The starting design was a 68-residue helical minibinder directed at a Paracoccaceae protein annotated as a beta-lactamase hydrolase-like protein with a phosphatase-like domain. The target sequence may cover only one domain of that protein.

Target: MDMIQIAPNLSVGPQITEDDLSDLAQAGFTDIVCNRPDEEHPEDTPSTQMAVTAEGLGMAFHYHPITPGEPFAEEAEKLARVVARPGAKVFAYCRSGARATNAWLLTQADAGQT

Starting binder: MKKFSELTKEEIEGIKFFKKILIKKMPEYKKMSFEEFFYKIKDHFDKNEDEKDIETFFKTLKKLLKKQ

All structures and outcomes here were computed from predictions of the interface, and none was confirmed by experiment.

The binder covered two neighbouring regions. Along the target's N-terminal strand and its flanking loops, binder Met26 lay across Gln5, Ile6, Ala7 and Pro8, while binder His44 and Lys47 engaged target Asp2. On the target's helical face, binder Phe18, Phe57, Thr60, Leu61 and Leu64 surrounded Leu105, and binder Asp53 formed a salt bridge with target Arg99. Each variant was built on the best design so far, called the current lead, and every edit was to the binder.

## Variant 1: Glu49 and Lys52

Glu49 to Asn changed a loop residue with no steady target contact, and Lys52 to Ser shortened a helix 4 residue that rested on target Pro68. Computationally, this binder bound comparably to the starting design, which remained the lead. Asn49 only grazed target Arg95, and Ser52 hardly reached Pro68, suggesting that the lysine's contact there mattered little.

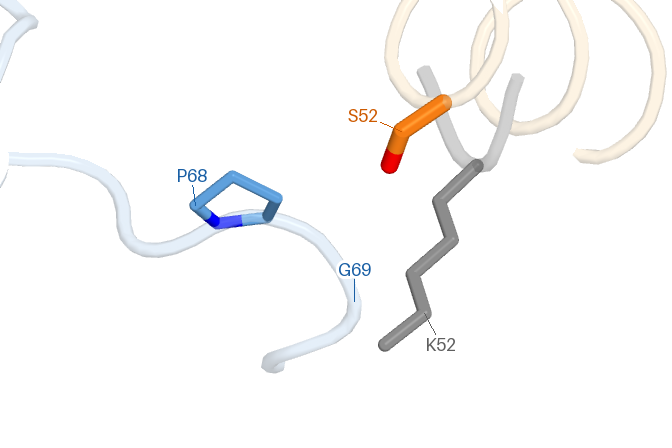
Lys52 to Ser beside target Pro68 and Gly69, with the old side chain gray, the new one orange and target residues blue. Throughout, dashed lines are the polar contacts of just the one model drawn; a bond that most other predictions lack is treated as absent in the text.

## Variant 2: Met26 and Leu65

Met26 to Asn replaced the loop residue spanning target Gln5 to Pro8, and Leu65 to Lys changed a helix 4 position without a steady contact. The variant was predicted to bind less tightly than the current lead. Asn26 merely brushed Gln5, Lys65 stayed clear of the target, and binder Tyr29 lost its hydrogen bond to the Gln5 backbone. A short polar amide probably could not cover this largely nonpolar stretch.

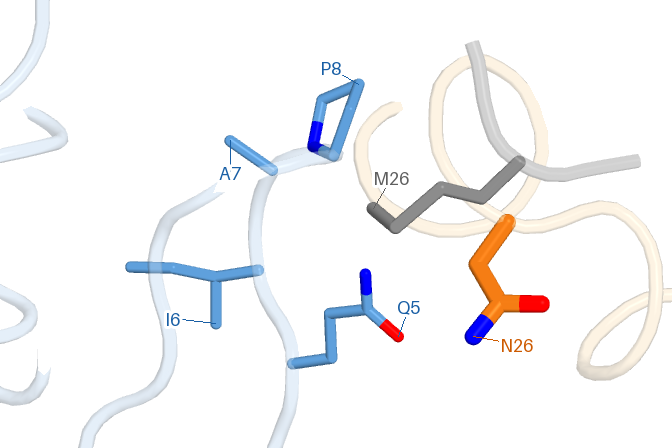
Met26 to Asn beside target Gln5, Ile6, Ala7 and Pro8.

## Variant 3: Asn48 and Lys67

Asn48 to Gly removed a loop side chain lying against target Arg95 and Ser96. Lys67 to Leu changed a helix 4 residue that only skimmed target Ala111 and Gln113. The pair was predicted to benefit binding, and it became the current lead.

Gly48 made a backbone hydrogen bond to Arg95 and Leu67 settled on target Ala109, although binder His44 lost its hydrogen bond to target Asp2. Glycine may have let the loop bend closer while leucine extended the nonpolar face of helix 4, but their contributions could not be separated.

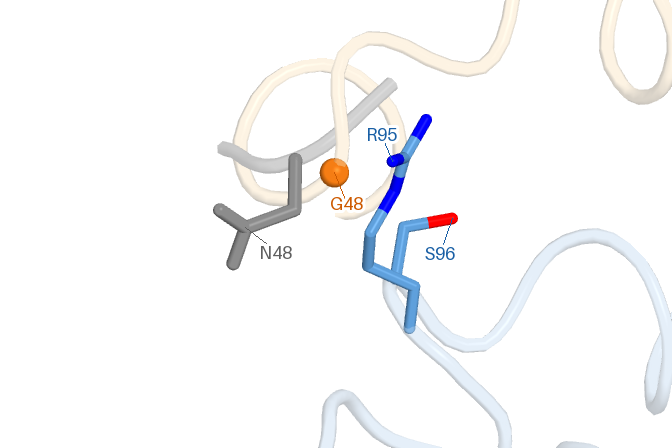
Asn48 to Gly beside target Arg95 and Ser96.

## Variant 4: Lys40 and Glu49

Lys40 to Phe altered a helix 3 residue touching target Ile4. Glu49 to Ile altered a residue that now had a backbone hydrogen bond to target Arg95. Predicted binding was weakened relative to the current lead. Phe40 still touched Ile4, but Ile49 lost the hydrogen bond, and binder Leu67 left target Ala109. A beta-branched side chain may have constrained the loop, though the phenylalanine could also have been responsible.

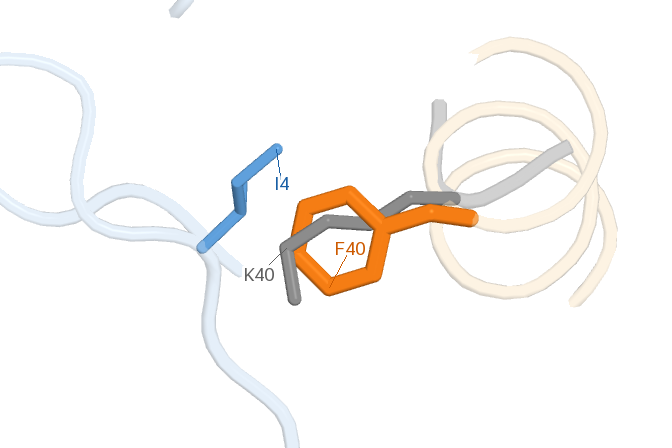
Lys40 to Phe beside target Ile4.

## Variant 5: Phe45 and Asp53

Phe45 to Tyr added a hydroxyl to a helix 3 ring lying on target Ala98 and Thr101. Asp53 to Leu replaced the residue with the salt bridge to target Arg99 and a backbone hydrogen bond to Asn102. Upon these edits, the modelled complex formed far less readily. The binder could not be placed reliably, so its new contacts were unknown. Depriving Arg99 of its counter-charge was a plausible cause, as was burying a hydroxyl.

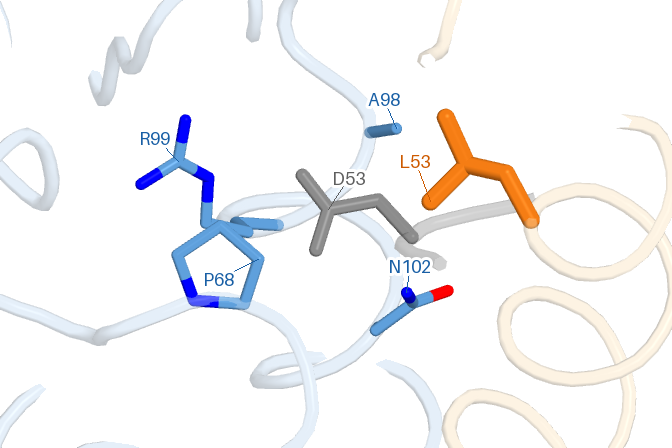
Asp53 to Leu, overlaid on the earlier design's pose, with target Pro68, Ala98, Arg99 and Asn102.

## Variant 6: Met26 and Leu64

Met26 to Trp enlarged the residue covering target Gln5 to Pro8, and Leu64 to Val shortened one touching target Leu105, Gln108 and Ala109. Relative to the current lead, the edits greatly weakened the predicted association. No dependable arrangement of the complex emerged. The rigid indole may have been too bulky, while valine has less reach than leucine and suits a helix less well.

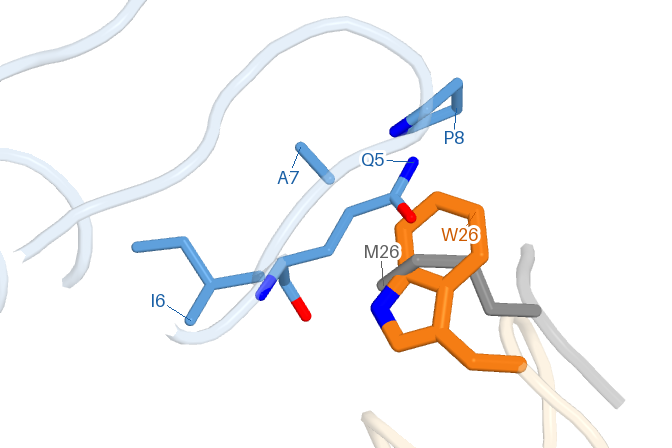
Met26 to Trp beside target Gln5, Ile6, Ala7 and Pro8.

## Variant 7: Met26 and Lys63

Met26 to Val put a small nonpolar residue over the same strand, and Lys63 to Glu reversed the charge of a helix 4 residue touching target Leu106. Computationally, this binder bound unfavorably compared with the current lead. Val26 kept target Gln5, Ile6 and Ala7 but missed Pro8, and Glu63 made no steady contact. Either loss of packing could have contributed.

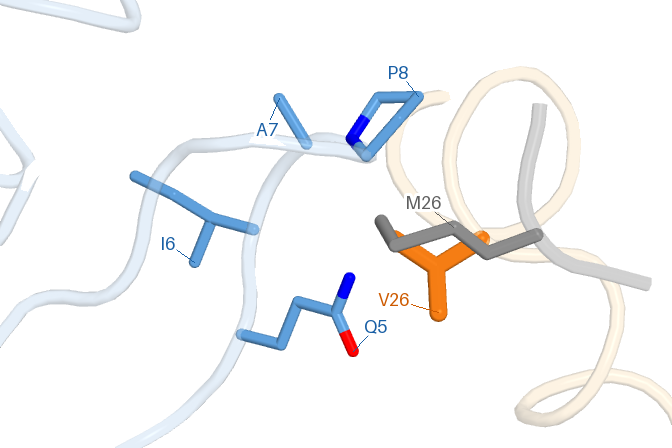
Met26 to Val beside target Gln5, Ile6, Ala7 and Pro8.

## Variant 8: Met26 and Lys52

Met26 to Trp, over the target strand, was paired with Lys52 to Asp, at the contact with target Pro68. The variant was predicted to bind far less tightly than the current lead, and its placement was uncertain. The same result with two different partner edits pointed toward the tryptophan, without isolating it.

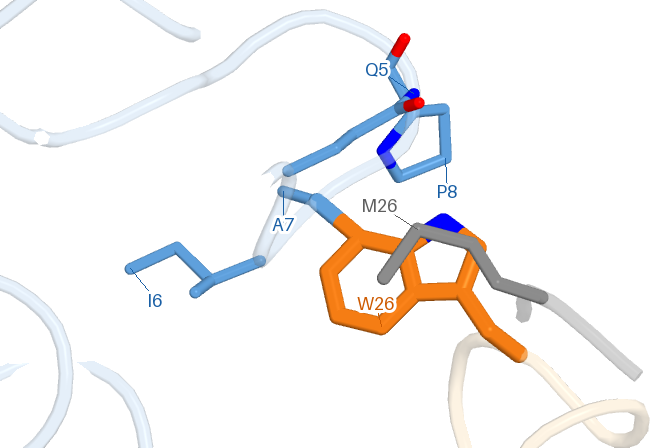
Met26 to Trp with the target segment from Gln5 to Pro8.

## Variant 9: Lys52 and Leu61

Lys52 to Arg and Leu61 to Met changed helix 4 residues resting on target Pro68 and Leu105, respectively. The pair was predicted to be strongly detrimental to binding. Arg52 hydrogen-bonded to the Pro68 backbone and reached target Gly69, and Met61 kept Leu105. Elsewhere, binder Ile21 and Leu22 left target Trp104, and binder Phe57 left target Thr101. The helices may have repacked, but the contacts did not clearly explain so large a drop.

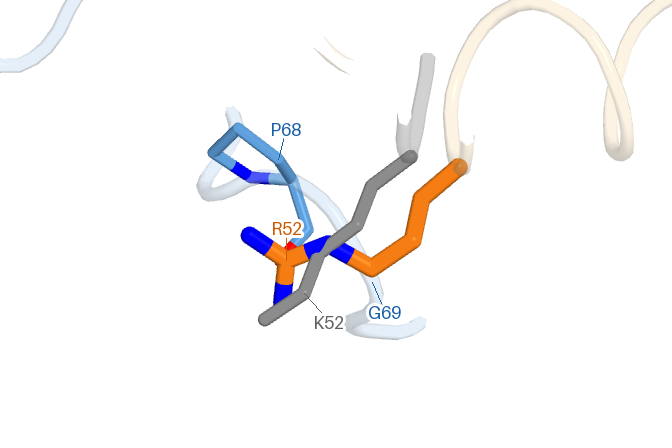
Lys52 to Arg beside target Pro68 and Gly69.

## Variant 10: Ile21 and Leu64

Ile21 to Asn made a helix 1 contact with target Trp104 polar, and Leu64 to Phe enlarged the residue on target Leu105, Gln108 and Ala109. Predicted binding was much weakened relative to the current lead. Asn21 only brushed target Thr114, and Phe64 kept Gln108 and Ala109 but lost Leu105. The ring perhaps fitted poorly in leucine's place, and asparagine may have loosened helix 1.

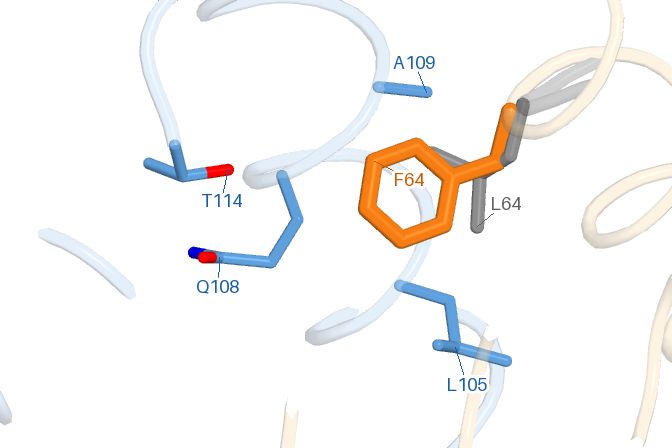
Leu64 to Phe beside target Leu105, Gln108, Ala109 and Thr114.

## Variant 11: Met26 and Lys47

Met26 to Asn, over target Gln5 to Pro8, came with Lys47 to Glu, which reversed the charge paired with target Asp2. Upon these edits, the modelled complex formed far less readily. Asn26 traded methionine's broad packing for a hydrogen bond to the Gln5 backbone. Glu47 lost the salt bridge and made a backbone hydrogen bond to target Arg95. The new bonds apparently did not repay those losses.

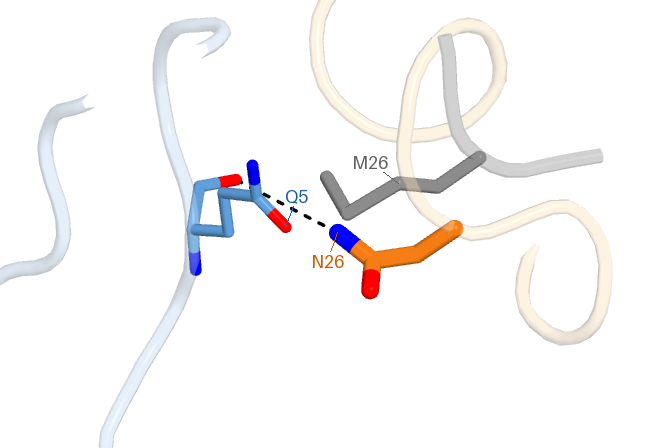
Met26 to Asn beside target Gln5, with the old binder overlaid on the new pose.

## Variant 12: Lys52 and Leu64

Lys52 to Arg changed the contact with target Pro68, and Leu64 to Met changed that with target Leu105, Gln108 and Ala109. The edits weakened the predicted association relative to the current lead. Both residues kept their partners, and Arg52 added target Gly69, but binder Leu67 left Ala109 and helix 1 left target Trp104. These mixed changes offered no clear explanation.

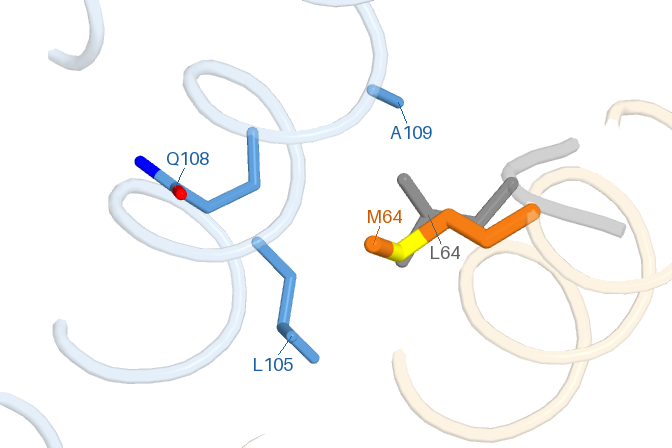
Leu64 to Met beside target Leu105, Gln108 and Ala109.

## Variant 13: Leu22 and Asp53

Leu22 to Tyr enlarged a helix 1 residue touching target Ile6 and Trp104, and Asp53 to Trp replaced the partner of target Arg99. Computationally, this binder bound very unfavorably compared with the current lead. It found no trustworthy position on the target. As in variant 5, removal of the salt bridge was a likely factor, here perhaps compounded by crowding from two aromatic rings.

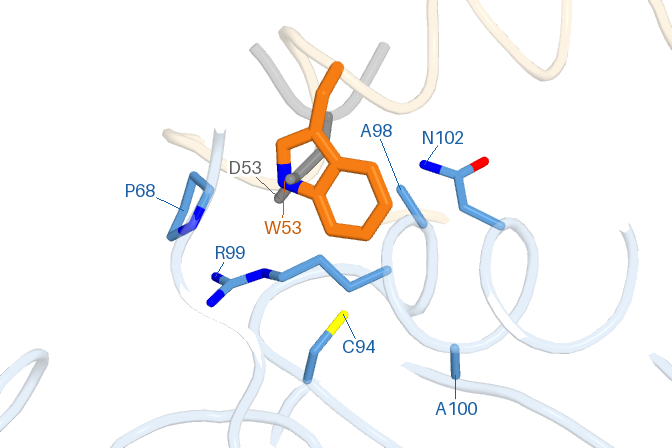
Asp53 to Trp, overlaid on the earlier design's pose, with target Pro68, Cys94, Ala98, Arg99, Ala100 and Asn102.

## Variant 14: Lys3 and Glu49

Lys3 to Glu changed a loop residue without a steady target contact, and Glu49 to Ala trimmed the residue with a backbone hydrogen bond to target Arg95. The pair was predicted to benefit binding and was carried forward in the current lead.

Glu3 stayed off the target, and Ala49 gave up that bond and lightly touched target Ser96 and Ala98. Binder His44 regained its hydrogen bond to target Asp2, binder Phe18 reached target Thr101, and binder Asp50 reached target Pro68. A smaller residue may have let the loop settle, although the charge reversal could also have helped. Helix 1 left target Trp104 here too, so that loss alone was unlikely to explain the earlier declines.

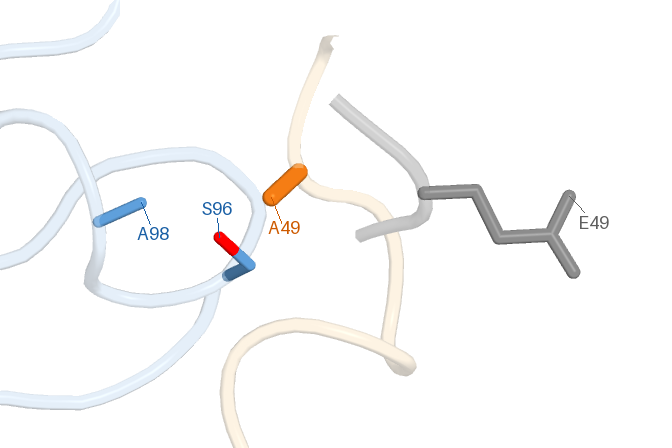
Glu49 to Ala beside target Ser96 and Ala98.

## Variant 15: Met26 and Glu28

Met26 to Val, over target Gln5 to Pro8, was combined with Glu28 to Ala, at a helix 2 position with no steady contact. Predicted binding was much weakened relative to the current lead. Val26 again fell short of Pro8, binder Lys25 also left it, and binder His44 lost target Asp2. Since Ala28 remained off the target, valine's shorter reach was the likelier cause.

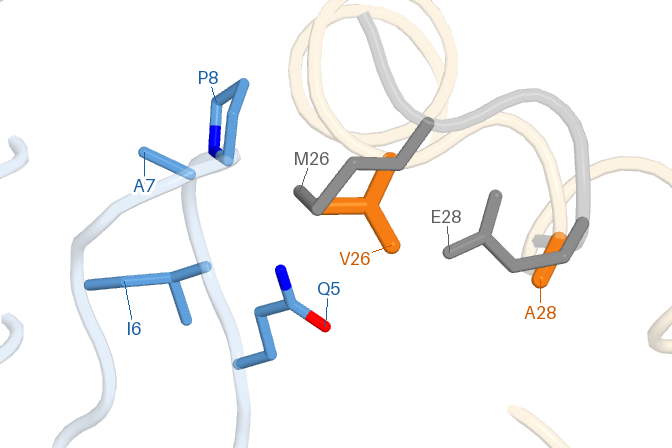
Met26 to Val and Glu28 to Ala, with target Gln5, Ile6, Ala7 and Pro8.

## Variant 16: Thr60 and Leu64

Thr60 to Gly and Leu64 to Phe changed two helix 4 residues on target Leu105, the second also touching Gln108 and Ala109. Upon these edits, the modelled complex formed far less readily. Gly60 only grazed target Asn102, while Phe64 shifted onto target Asn102, Leu105 and Leu106. The ring may have moved toward the space threonine had vacated, and glycine tends to destabilize a helix.

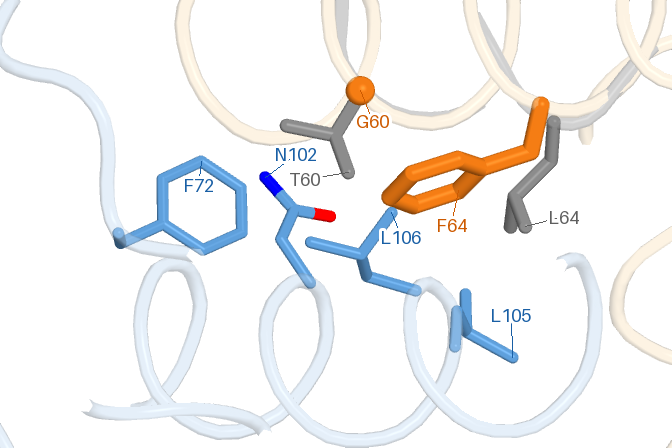
Leu64 to Phe and Thr60 to Gly, with target Phe72, Asn102, Leu105 and Leu106.

## Variant 17: Ile21 and Leu65

Ile21 to Leu and Leu65 to Arg changed two residues that had no steady target contact in the current lead. The edits strengthened the predicted association, and the variant became the new lead. Leu21 just reached target Leu105, and Arg65 stayed clear of the target. Binder Lys47 gained target Pro14 and binder Phe57 gained a backbone hydrogen bond to target Asn102, although binder Lys63 lost a salt bridge with target Asp110. The edited residues' own contacts explained little, so the benefit may have come from a small adjustment in how the helices sat.

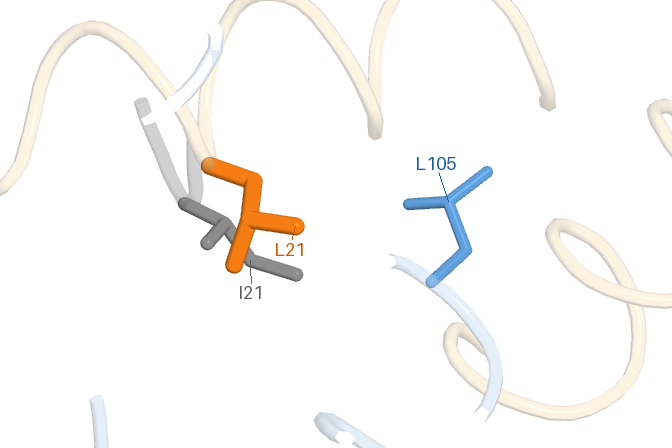
Ile21 to Leu beside target Leu105.

## Variant 18: Met26 and Lys47

Met26 to Arg placed a charge over target Gln5 to Pro8, and Lys47 to Gln neutralized the residue paired with target Asp2 and touching Pro14. The variant was predicted to bind far less tightly than the current lead. Arg26 hydrogen-bonded to Gln5 but abandoned Ile6, Ala7 and Pro8. Gln47 kept Pro14 and exchanged the salt bridge for a hydrogen bond. Both the lost nonpolar cover and the lost charge pair probably counted.

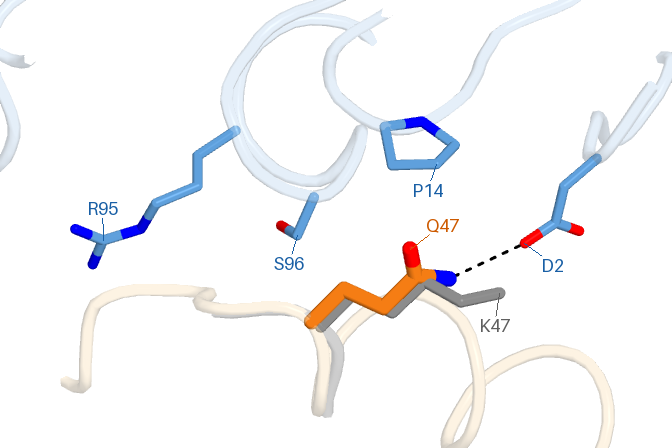
Lys47 to Gln beside target Asp2, Pro14, Arg95 and Ser96.

## The final design

The best design was variant 17, which carried Lys3 to Glu, Ile21 to Leu, Asn48 to Gly, Glu49 to Ala, Leu65 to Arg and Lys67 to Leu. It was predicted to bind far better than the start, with a confidently modelled interface.

Final binder: MKEFSELTKEEIEGIKFFKKLLIKKMPEYKKMSFEEFFYKIKDHFDKGADEKDIETFFKTLKKLRKLQ

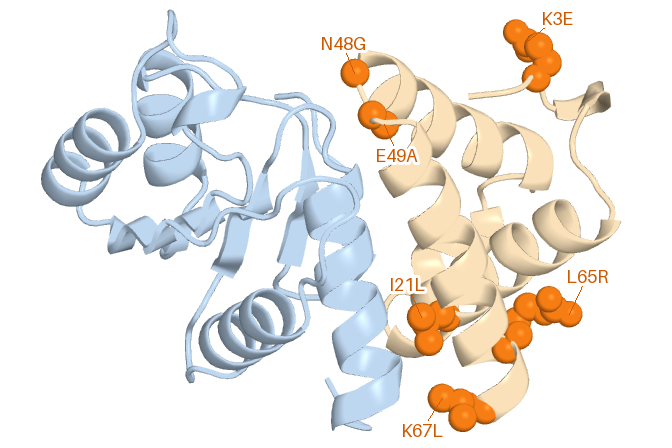
The final complex, with the target pale blue, the binder pale orange and side chains that differ from the start as orange spheres.

Because the edits came in pairs, the preferences at individual positions were inferences. At the target's N-terminal strand, the predictions favored a long, flexible, nonpolar side chain at binder position 26, since every variant replacing methionine with Asn, Val, Trp or Arg fared worse. They also favored a positive charge at binder position 47, working beside His44 to hold target Asp2.

On the helical face, they favored binder Asp53 opposite target Arg99, and an intact cluster of binder Phe18, Phe57, Thr60, Leu61 and Leu64 around target Leu105. Designs with leucine at position 64 did better than those with Val, Met or Phe.

The predicted gains came at the margins, in variants with small residues at binder loop positions 48 and 49, leucines at 21 and 67, and Glu3 and Arg65 away from the interface. The changes to avoid were removing the charge pairs with target Asp2 and Arg99, putting aromatic bulk in place of well-fitted aliphatic residues, and trading broad nonpolar packing for a hydrogen bond.